Client: A valine on a helix of this ArsR family transcriptional regulator from Methanosarcina sits among several side chains of my nanobody.

The target is: MKKYIFTAFAVGMMRSNLITILLSSEKRTNLLILLKEKPRTIEEINNELDTNSVAILPQLKKLKENGLVIQEKKIYKLSLLGKIIVRKMDSLVKAFRRLENDCK

The starting nanobody is: QVQLVESGGGLVQAGGSLRLSCVVSGSDFSSYDMGWYRQAPGKQRELVAAISTRGSTEYVDSVKGRFTISKDNAKKTVYLQMNSLKPEDTADYFCNLVIIGYDIYEVWGQGTQVTVSS

A model of the two together, with the target as the first chain:
Amino acid sequence: MKKYIFTAFAVGMMRSNLITILLSSEKRTNLLILLKEKPRTIEEINNELDTNSVAILPQLKKLKENGLVIQEKKIYKLSLLGKIIVRKMDSLVKAFRRLENDCK
Amino acid sequence: QVQLVESGGGLVQAGGSLRLSCVVSGSDFSSYDMGWYRQAPGKQRELVAAISTRGSTEYVDSVKGRFTISKDNAKKTVYLQMNSLKPEDTADYFCNLVIIGYDIYEVWGQGTQVTVSS
Repeated sequence: MKKYIFTAFAVGMMRSNLITILLSSEKRTNLLILLKEKPRTIEEINNELDTNSVAILPQLKKLKENGLVIQEKKIYKLSLLGKIIVRKMDSLVKAFRRLENDCK
Repeated sequence: QVQLVESGGGLVQAGGSLRLSCVVSGSDFSSYDMGWYRQAPGKQRELVAAISTRGSTEYVDSVKGRFTISKDNAKKTVYLQMNSLKPEDTADYFCNLVIIGYDIYEVWGQGTQVTVSS
């Protein structure tokens, strides 16, 4: 009983935190989409997103702290969880696109 | 060893102006992307303005047209000119920079308080 309650509480906390991360920052969403294509250096991220290290590093840190991004020296890539999350986002986008087409 | 010291905070009436300064100790000032963040009580730290090594700037929407980031390489100082201040600009303001060497890491100042009264 306590084991299942603790697990449900931990999952509830993770889900709320991930939802906040996904919904609260366009920069973080764009980072996830960008890293879906391939691992990238911070310089590549800055160029692709037209930003700079001061603006982007705290967003990368937040993604790392929540287990969505892995950093290996100067290279950032999606974690396994990060890949799963981005795939679910793609599924939602495709679902909305299908609804729009059906209404035409 | 790189250190940042902010100054220029204080109490000001709405509509007023302040200039924040951030002096950088250590070598290689021109090699750093630099910026200003702020944190109001009970809120998360948010980007205010950033300036790249090449001088390009980025601002949060709520301060565009009112705040200007600049730097003076000779004085190793980055500035935030804050005009048309509003009570919602009340926060602790932090200077930071990014070092890209073997590893990537941030250096933060201690902060300077800005209070805007209505």

Consultant: That is target Val54, met by binder Tyr37, Ala50, Asn96 and Val98. Numbering runs sequentially along each chain, without an antibody scheme. All structures and binding changes here are computed predictions, unconfirmed by measurement.

Client: The first trial edits the binder with Val98Lys. In CDR3, Val98 rests against target Ser53, Val54 and Leu57. What happens?

Consultant: Predicted affinity decreases sharply, and no reliable binding arrangement emerges. Lysine probably forces a long, charged side chain into a compact, largely nonpolar contact.

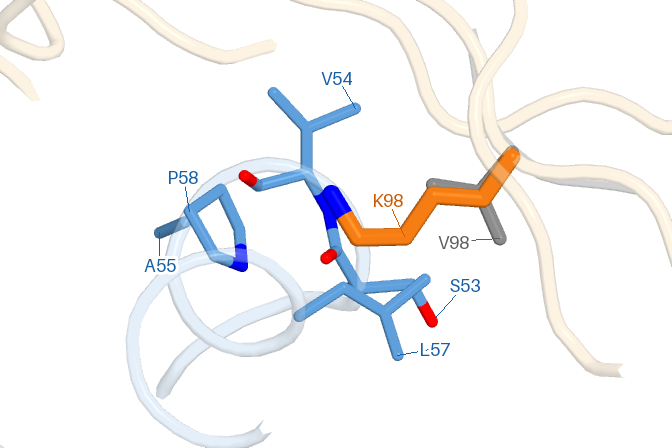
Val98Lys is overlaid on the earlier pose, with the old side chain gray, the new one orange, and target residues including Val54 and Leu57 blue. Throughout, dashed lines are the polar contacts of just the one model drawn; some don't hold up in repeat predictions, and the text doesn't count them.

Client: What about Gly35Met in CDR1, where glycine just grazes target Val54?

Consultant: It is expected to reduce affinity greatly. The nanobody cannot be placed with confidence, perhaps because glycine, lacking a side chain, leaves room that methionine would fill.

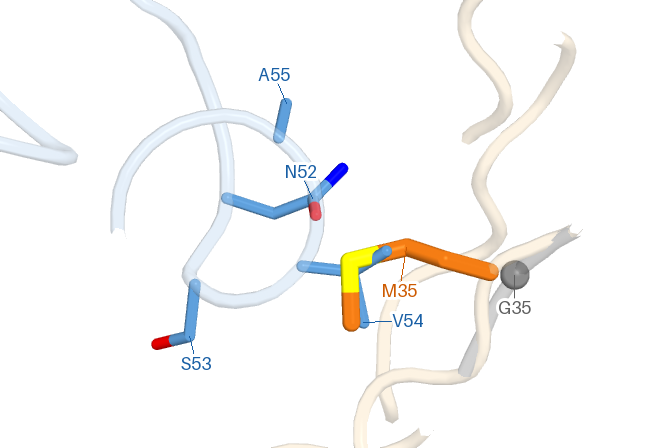
Gly35Met is overlaid on the earlier pose near target Ser53 and Val54.

Client: And Ile104Val? This CDR3 isoleucine lies against target Ile42, Leu57, Lys74 and Tyr76.

Consultant: Predicted affinity is about unchanged, so the start remains the current lead. The shorter valine loses only target Tyr76. Binder Asp103 gains a hydrogen bond to target Gln71 while binder Gly101 loses its backbone bond to target Lys74, possibly an even trade.

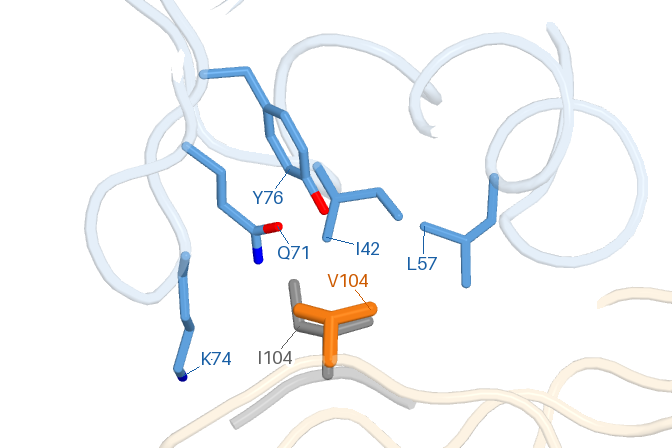
Ile104Val is shown with target Ile42, Leu57, Lys74 and Tyr76.

Client: Take Asp33Ser/Ser52Leu/Ile104Val. Besides that isoleucine, it replaces CDR1 Asp33, which hydrogen-bonds to target Ser53, and CDR2 Ser52, which brushes target Asn52.

Consultant: This is predicted to diminish binding severely, leaving no dependable complex. Ile104Val alone is tolerated, so suspicion falls on the other edits or the combination.

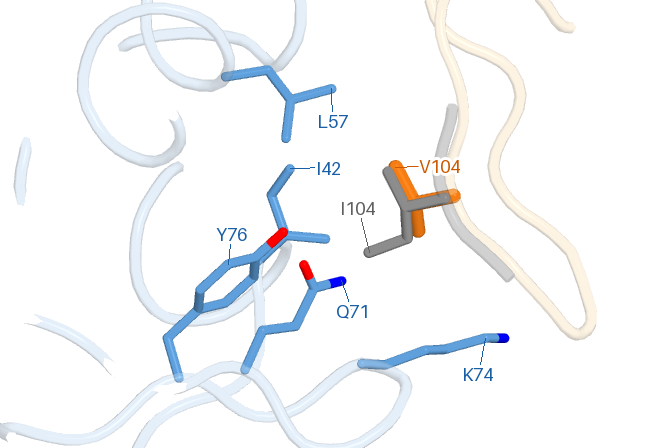
Ile104Val is overlaid on the earlier pose beside target Ile42 and Leu57.

Client: How about Asp33Gln/Ala50Leu/Ile104Tyr? The same aspartate and isoleucine change, along with CDR2 Ala50, which meets target Val54.

Consultant: Predicted affinity decreases steeply, and the placement is uncertain. All three side chains grow, so crowding is plausible, though none can be singled out.

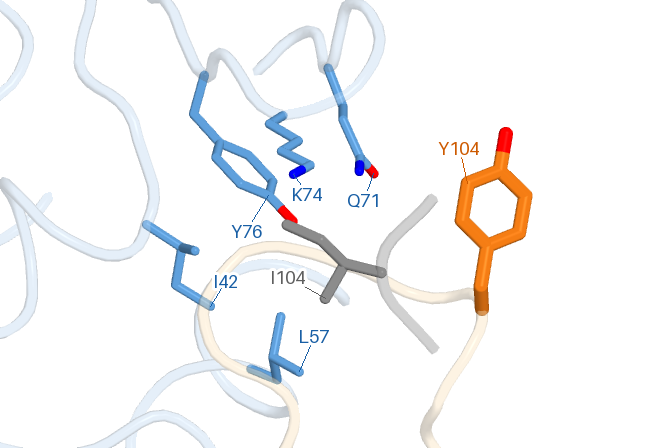
Ile104Tyr is overlaid on the earlier pose near target Leu57 and Tyr76.

Client: Next is Asn96Glu/Tyr102Glu/Asp103Glu in CDR3. Asn96 contacts target Val54, Tyr102 hydrogen-bonds to target Lys73, and Asp103 has no consistent partner.

Consultant: Predicted affinity increases, and this becomes the current lead. Glu102 forms a salt bridge with target Lys73, Glu103 leans on the same lysine, and Glu96 only skims target Val54. Acidic side chains plausibly suit this lysine-bearing loop, but the gain belongs to the edits together.

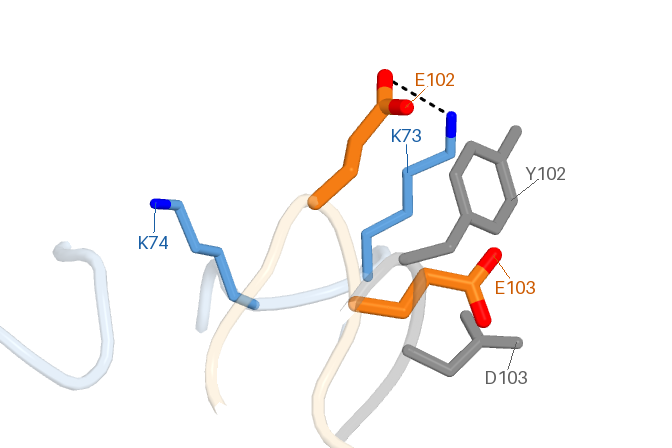
Tyr102Glu/Asp103Glu is shown with target Lys73 and Lys74.

Client: What of Ile51Pro in CDR2? The isoleucine scarcely reaches target Asn52.

Consultant: It is predicted to boost binding and joins the current lead. Pro51 makes a backbone hydrogen bond to target Asn52, as does binder Met34. Binder Asp33 and Ser52 gain hydrogen bonds to target Asn46 and Asp50 respectively, while binder Tyr37 loses contact with target Pro58. Proline restricts the backbone, which may position its neighbours for these bonds.

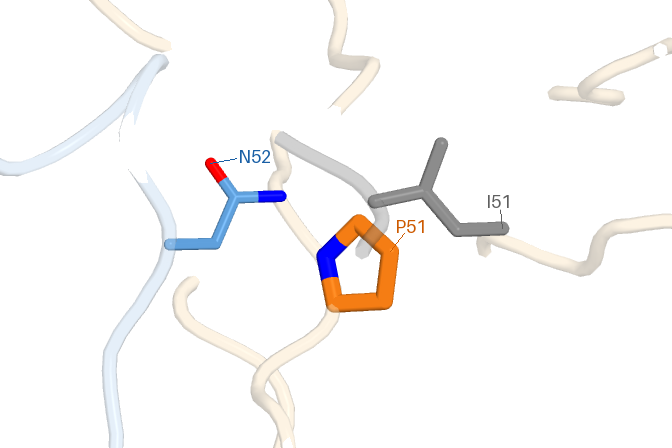
Ile51Pro is shown beside target Asn52.

Client: Consider Arg54Tyr/Ser56Arg/Val98Thr. In CDR2, Arg54 forms a salt bridge with target Asp50, and Ser56 hydrogen-bonds to it. Val98 still meets target Ser53, Val54 and Leu57.

Consultant: Predicted affinity decreases greatly, with no credible docking. Disturbed bonds around target Asp50 could be responsible, as could threonine's hydroxyl in a nonpolar spot.

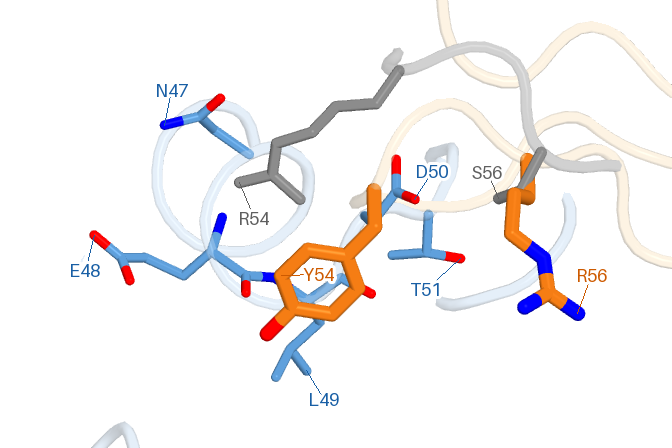
Arg54Tyr/Ser56Arg is overlaid on the earlier pose near target Asn47 and Asp50.

Client: And Arg54Thr alone? That arginine also bonds to the backbone of target Asn47.

Consultant: Expected affinity holds level, and the edit is not kept. Threonine gives up that bond and the salt bridge but hydrogen-bonds to target Asp50 through both backbone and side chain. A positive charge seems dispensable here.

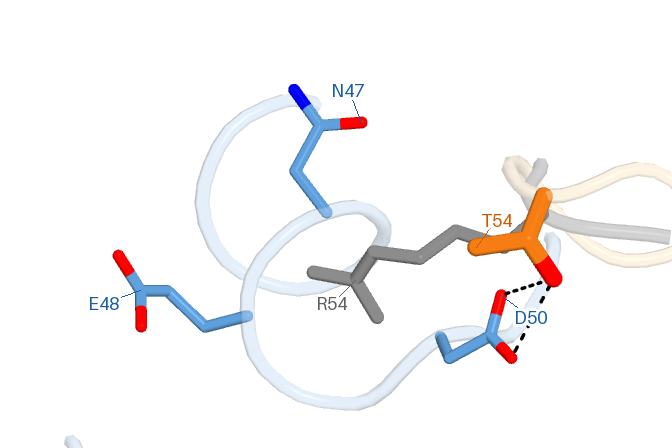
Arg54Thr is shown with target Asn47, Glu48 and Asp50.

Client: What does Ser52Leu do? Binder Ser52 now hydrogen-bonds to target Asp50 and touches target Thr51.

Consultant: Predicted binding hardly moves, so serine stays. Leucine touches both residues without the hydrogen bond, and target Asp50 also loses its salt bridge to binder Arg54 and its bond to binder Ser56. The contacts don't explain why this costs so little.

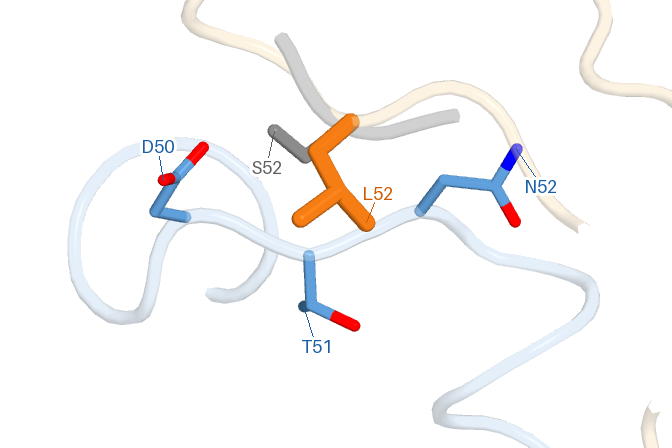
Ser52Leu is shown with target Asp50, Thr51 and Asn52.

Client: Then Asp33Thr/Thr53Tyr/Ile104Glu? Asp33 bonds to target Asn46 and Ser53, CDR2 Thr53 lightly brushes the area around target Asp50, and Ile104 sits against target Ile42 and Leu57.

Consultant: The set is expected to reduce affinity drastically, and no trustworthy complex results. Burying glutamate against nonpolar residues is one likely cost, though the other edits may contribute.

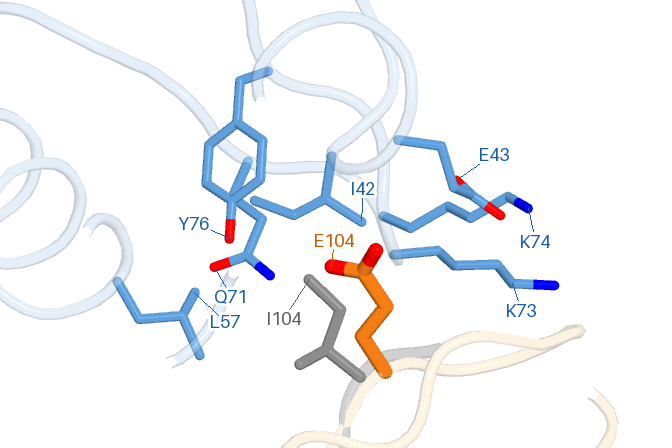
Ile104Glu is overlaid on the earlier pose among target Ile42, Leu57 and Tyr76.

Client: How does Val98Glu fare, replacing the valine beside target Ser53, Val54 and Leu57?

Consultant: It is predicted to diminish binding heavily, with no convincing fit. Both charges now fare badly here, suggesting a need for a compact, nonpolar side chain.

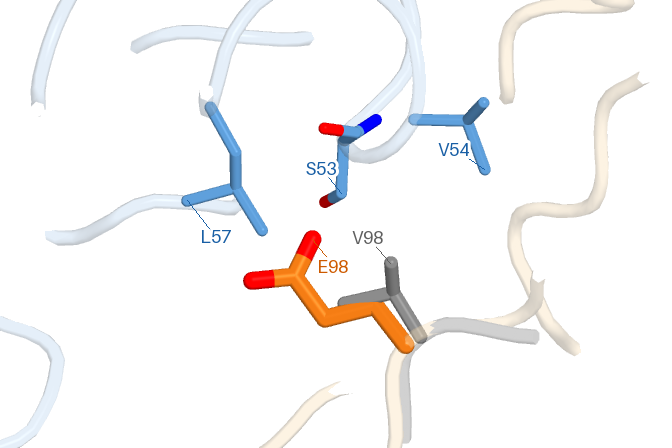
Val98Glu is overlaid on the earlier pose by target Ser53, Val54 and Leu57.

Client: And Glu103Asp, reverting the residue that leans on target Lys73?

Consultant: Predicted affinity stays much the same, and the current lead keeps Glu103. Aspartate makes that contact too, so the extra length apparently matters little.

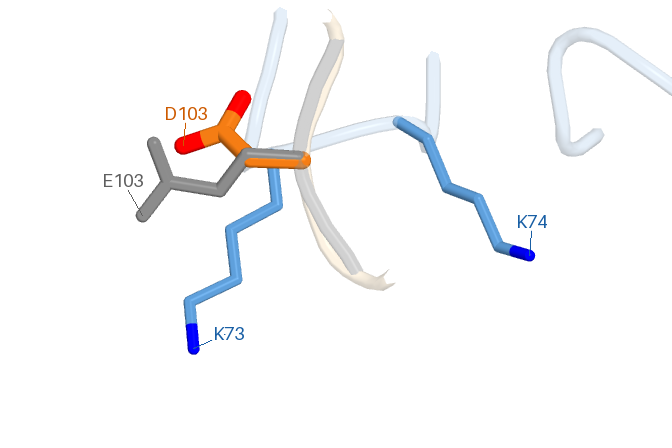
Glu103Asp is shown with target Lys73 and Lys74.

Client: What about Ser52His/Arg54Asn/Glu106Trp? Ser52 and Arg54 hold target Asp50, while CDR3 Glu106 touches target Leu57 and forms a salt bridge with target Lys61.

Consultant: Predicted affinity decreases sharply, and the new contacts are unreliable. Binder positions 52 and 54 each tolerate another substitution, so the bulky rings or the lost pairing with target Lys61 may matter, but nothing isolates them.

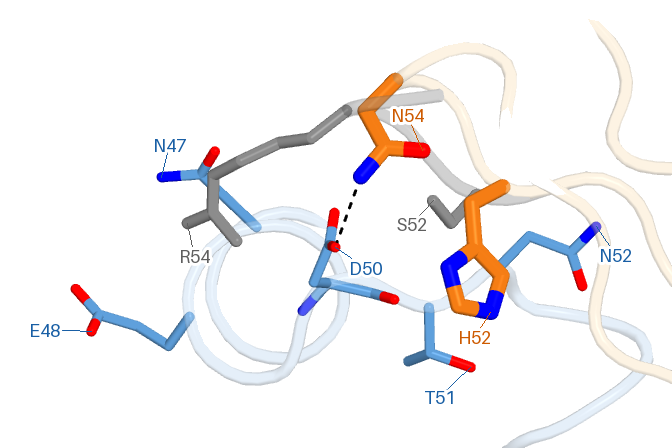
Ser52His/Arg54Asn is shown with target Asn47, Asp50 and Thr51.

Client: Take Pro51Ser/Glu103Lys/Glu106Tyr. The proline's backbone bonds to target Asn52, and the glutamates meet target Lys73 and Lys61 respectively.

Consultant: Together they are expected to reduce affinity greatly, leaving the binding geometry unresolved. A looser CDR2 and poorer charge matching with the target's lysines are both possible causes.

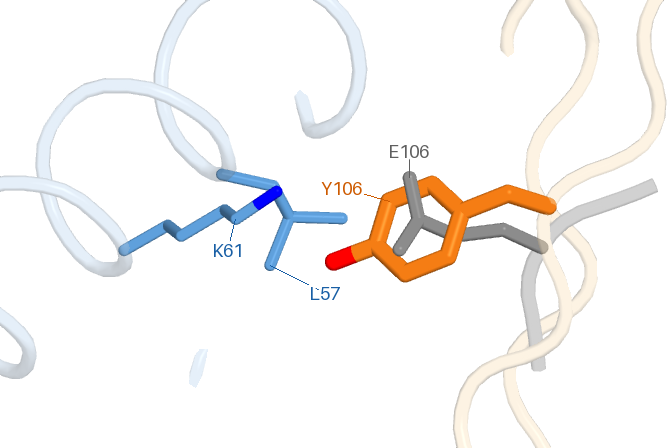
Glu106Tyr is shown with target Leu57 and Lys61.

Client: Glu102Lys reverses the charge that pairs with target Lys73. What follows?

Consultant: Predicted affinity is essentially unchanged, and Glu102 stays. Lysine only grazes target Lys73 and Lys74. The salt bridge apparently contributes little, perhaps because water competes for it, so it is a doubtful explanation for the earlier gain from the three glutamates.

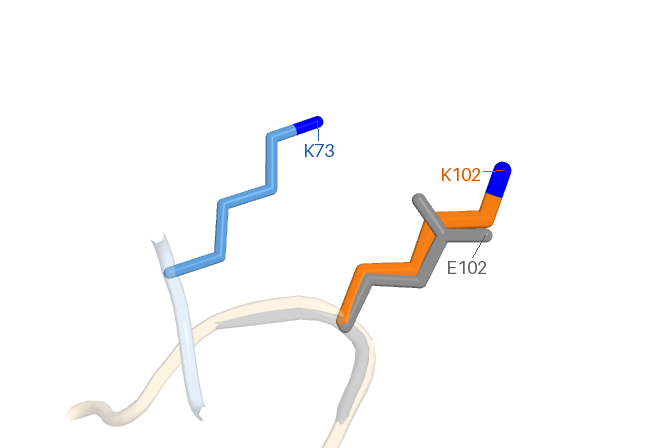
Glu102Lys is shown beside target Lys73.

Client: And Ala50Tyr/Val98Pro/Glu102Asp? Ala50 now just skims target Asn52, Val54 and Ala55, Val98 rests on the target helix, and Glu102 pairs with target Lys73.

Consultant: This trial is predicted to diminish binding severely, without a settled arrangement. Since position 102 tolerates even lysine, crowding by tyrosine or backbone distortion by proline seems the likelier cause.

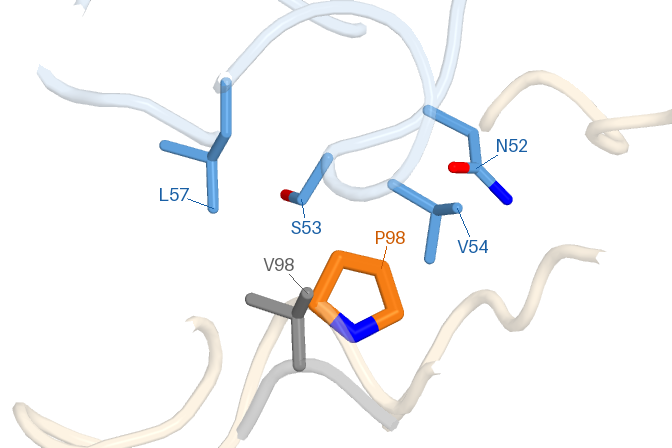
Val98Pro is overlaid on the earlier pose near target Val54 and Leu57.

Client: How about Asp33Ser/Met34Ile/Ile104Leu? Asp33 bonds to target Asn46 and Ser53, the backbone of CDR1 Met34 bonds to target Asn52, and Ile104 covers the patch around target Ile42.

Consultant: Predicted affinity decreases steeply, and no placement is dependable. Losing aspartate's hydrogen bonds may be responsible, although altered branching at the other positions could also disturb the fit.

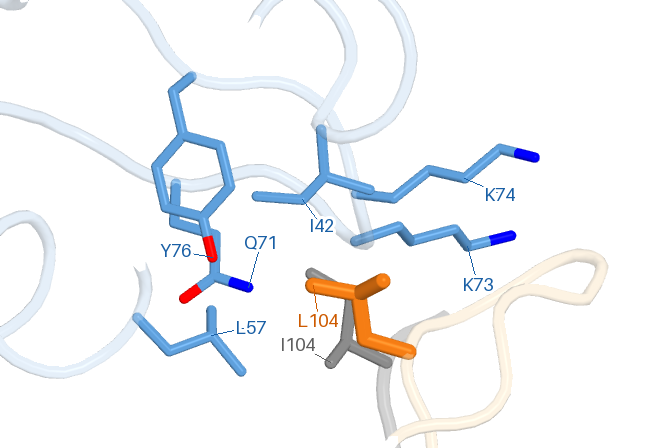
Ile104Leu is shown with target Ile42, Leu57 and Tyr76.

Client: What of Asp33Gln/Val98Ser/Ile100Tyr? Asp33 and Val98 both meet target Ser53, and CDR3 Ile100 lies against target Ile42 and Glu43.

Consultant: These edits are expected to reduce affinity drastically, with no reliable complex to inspect. They probably disturb polar and nonpolar contacts at once, and their effects cannot be separated.

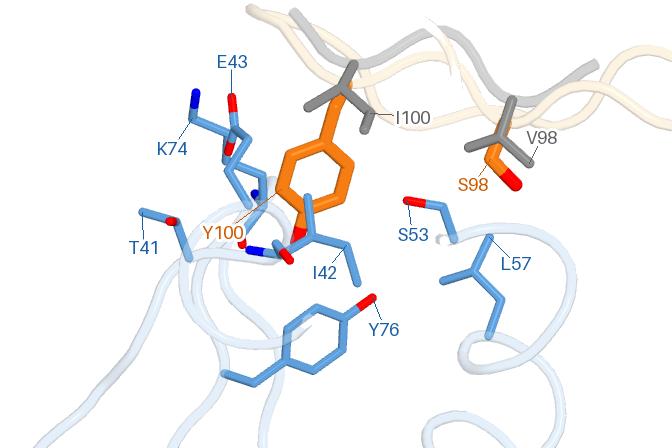
Val98Ser/Ile100Tyr is overlaid on the earlier pose near target Ile42, Glu43, Ser53 and Leu57.

Client: Which design is best overall?

Consultant: The one carrying Ile51Pro/Asn96Glu/Tyr102Glu/Asp103Glu. These edits are expected to enhance affinity greatly over the start, and the modelled interface has moderate confidence.

Its sequence is: QVQLVESGGGLVQAGGSLRLSCVVSGSDFSSYDMGWYRQAPGKQRELVAAPSTRGSTEYVDSVKGRFTISKDNAKKTVYLQMNSLKPEDTADYFCELVIIGEEIYEVWGQGTQVTVSS

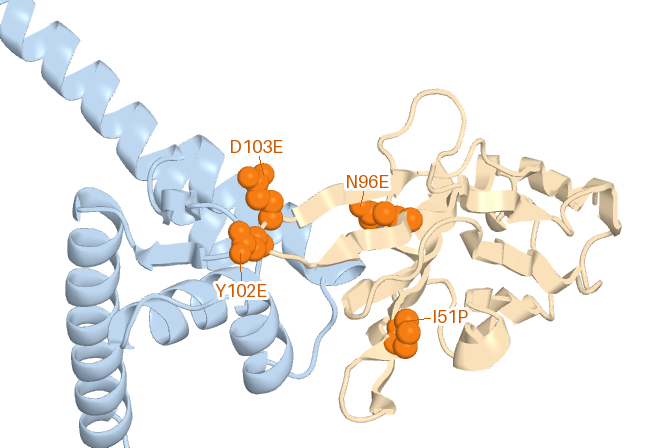
The whole final complex shows the target in pale blue and the binder in pale orange, with side chains that differ from the start as orange spheres.

Client: So what does this target want from a binder?

Consultant: The predictions favor compact, nonpolar side chains at the centre: binder Val98 against target Val54 and Leu57, isoleucine or valine at binder 104 against target Ile42, and glycine left at binder 35. Around them they favor binder Pro51, with its accompanying backbone bonds to target Asn52, and the CDR3 glutamates at 96, 102 and 103 as a group. Binder Asp33 and Glu106 look worth keeping for their polar contacts, though that evidence comes only from combined edits.

Binder positions 52, 54, 102 and 103 each accept a substitution, so a drawn salt bridge is not necessarily an important one. The predictions argue most directly against a charge at binder 98 and bulk at binder 35, both beside target Val54.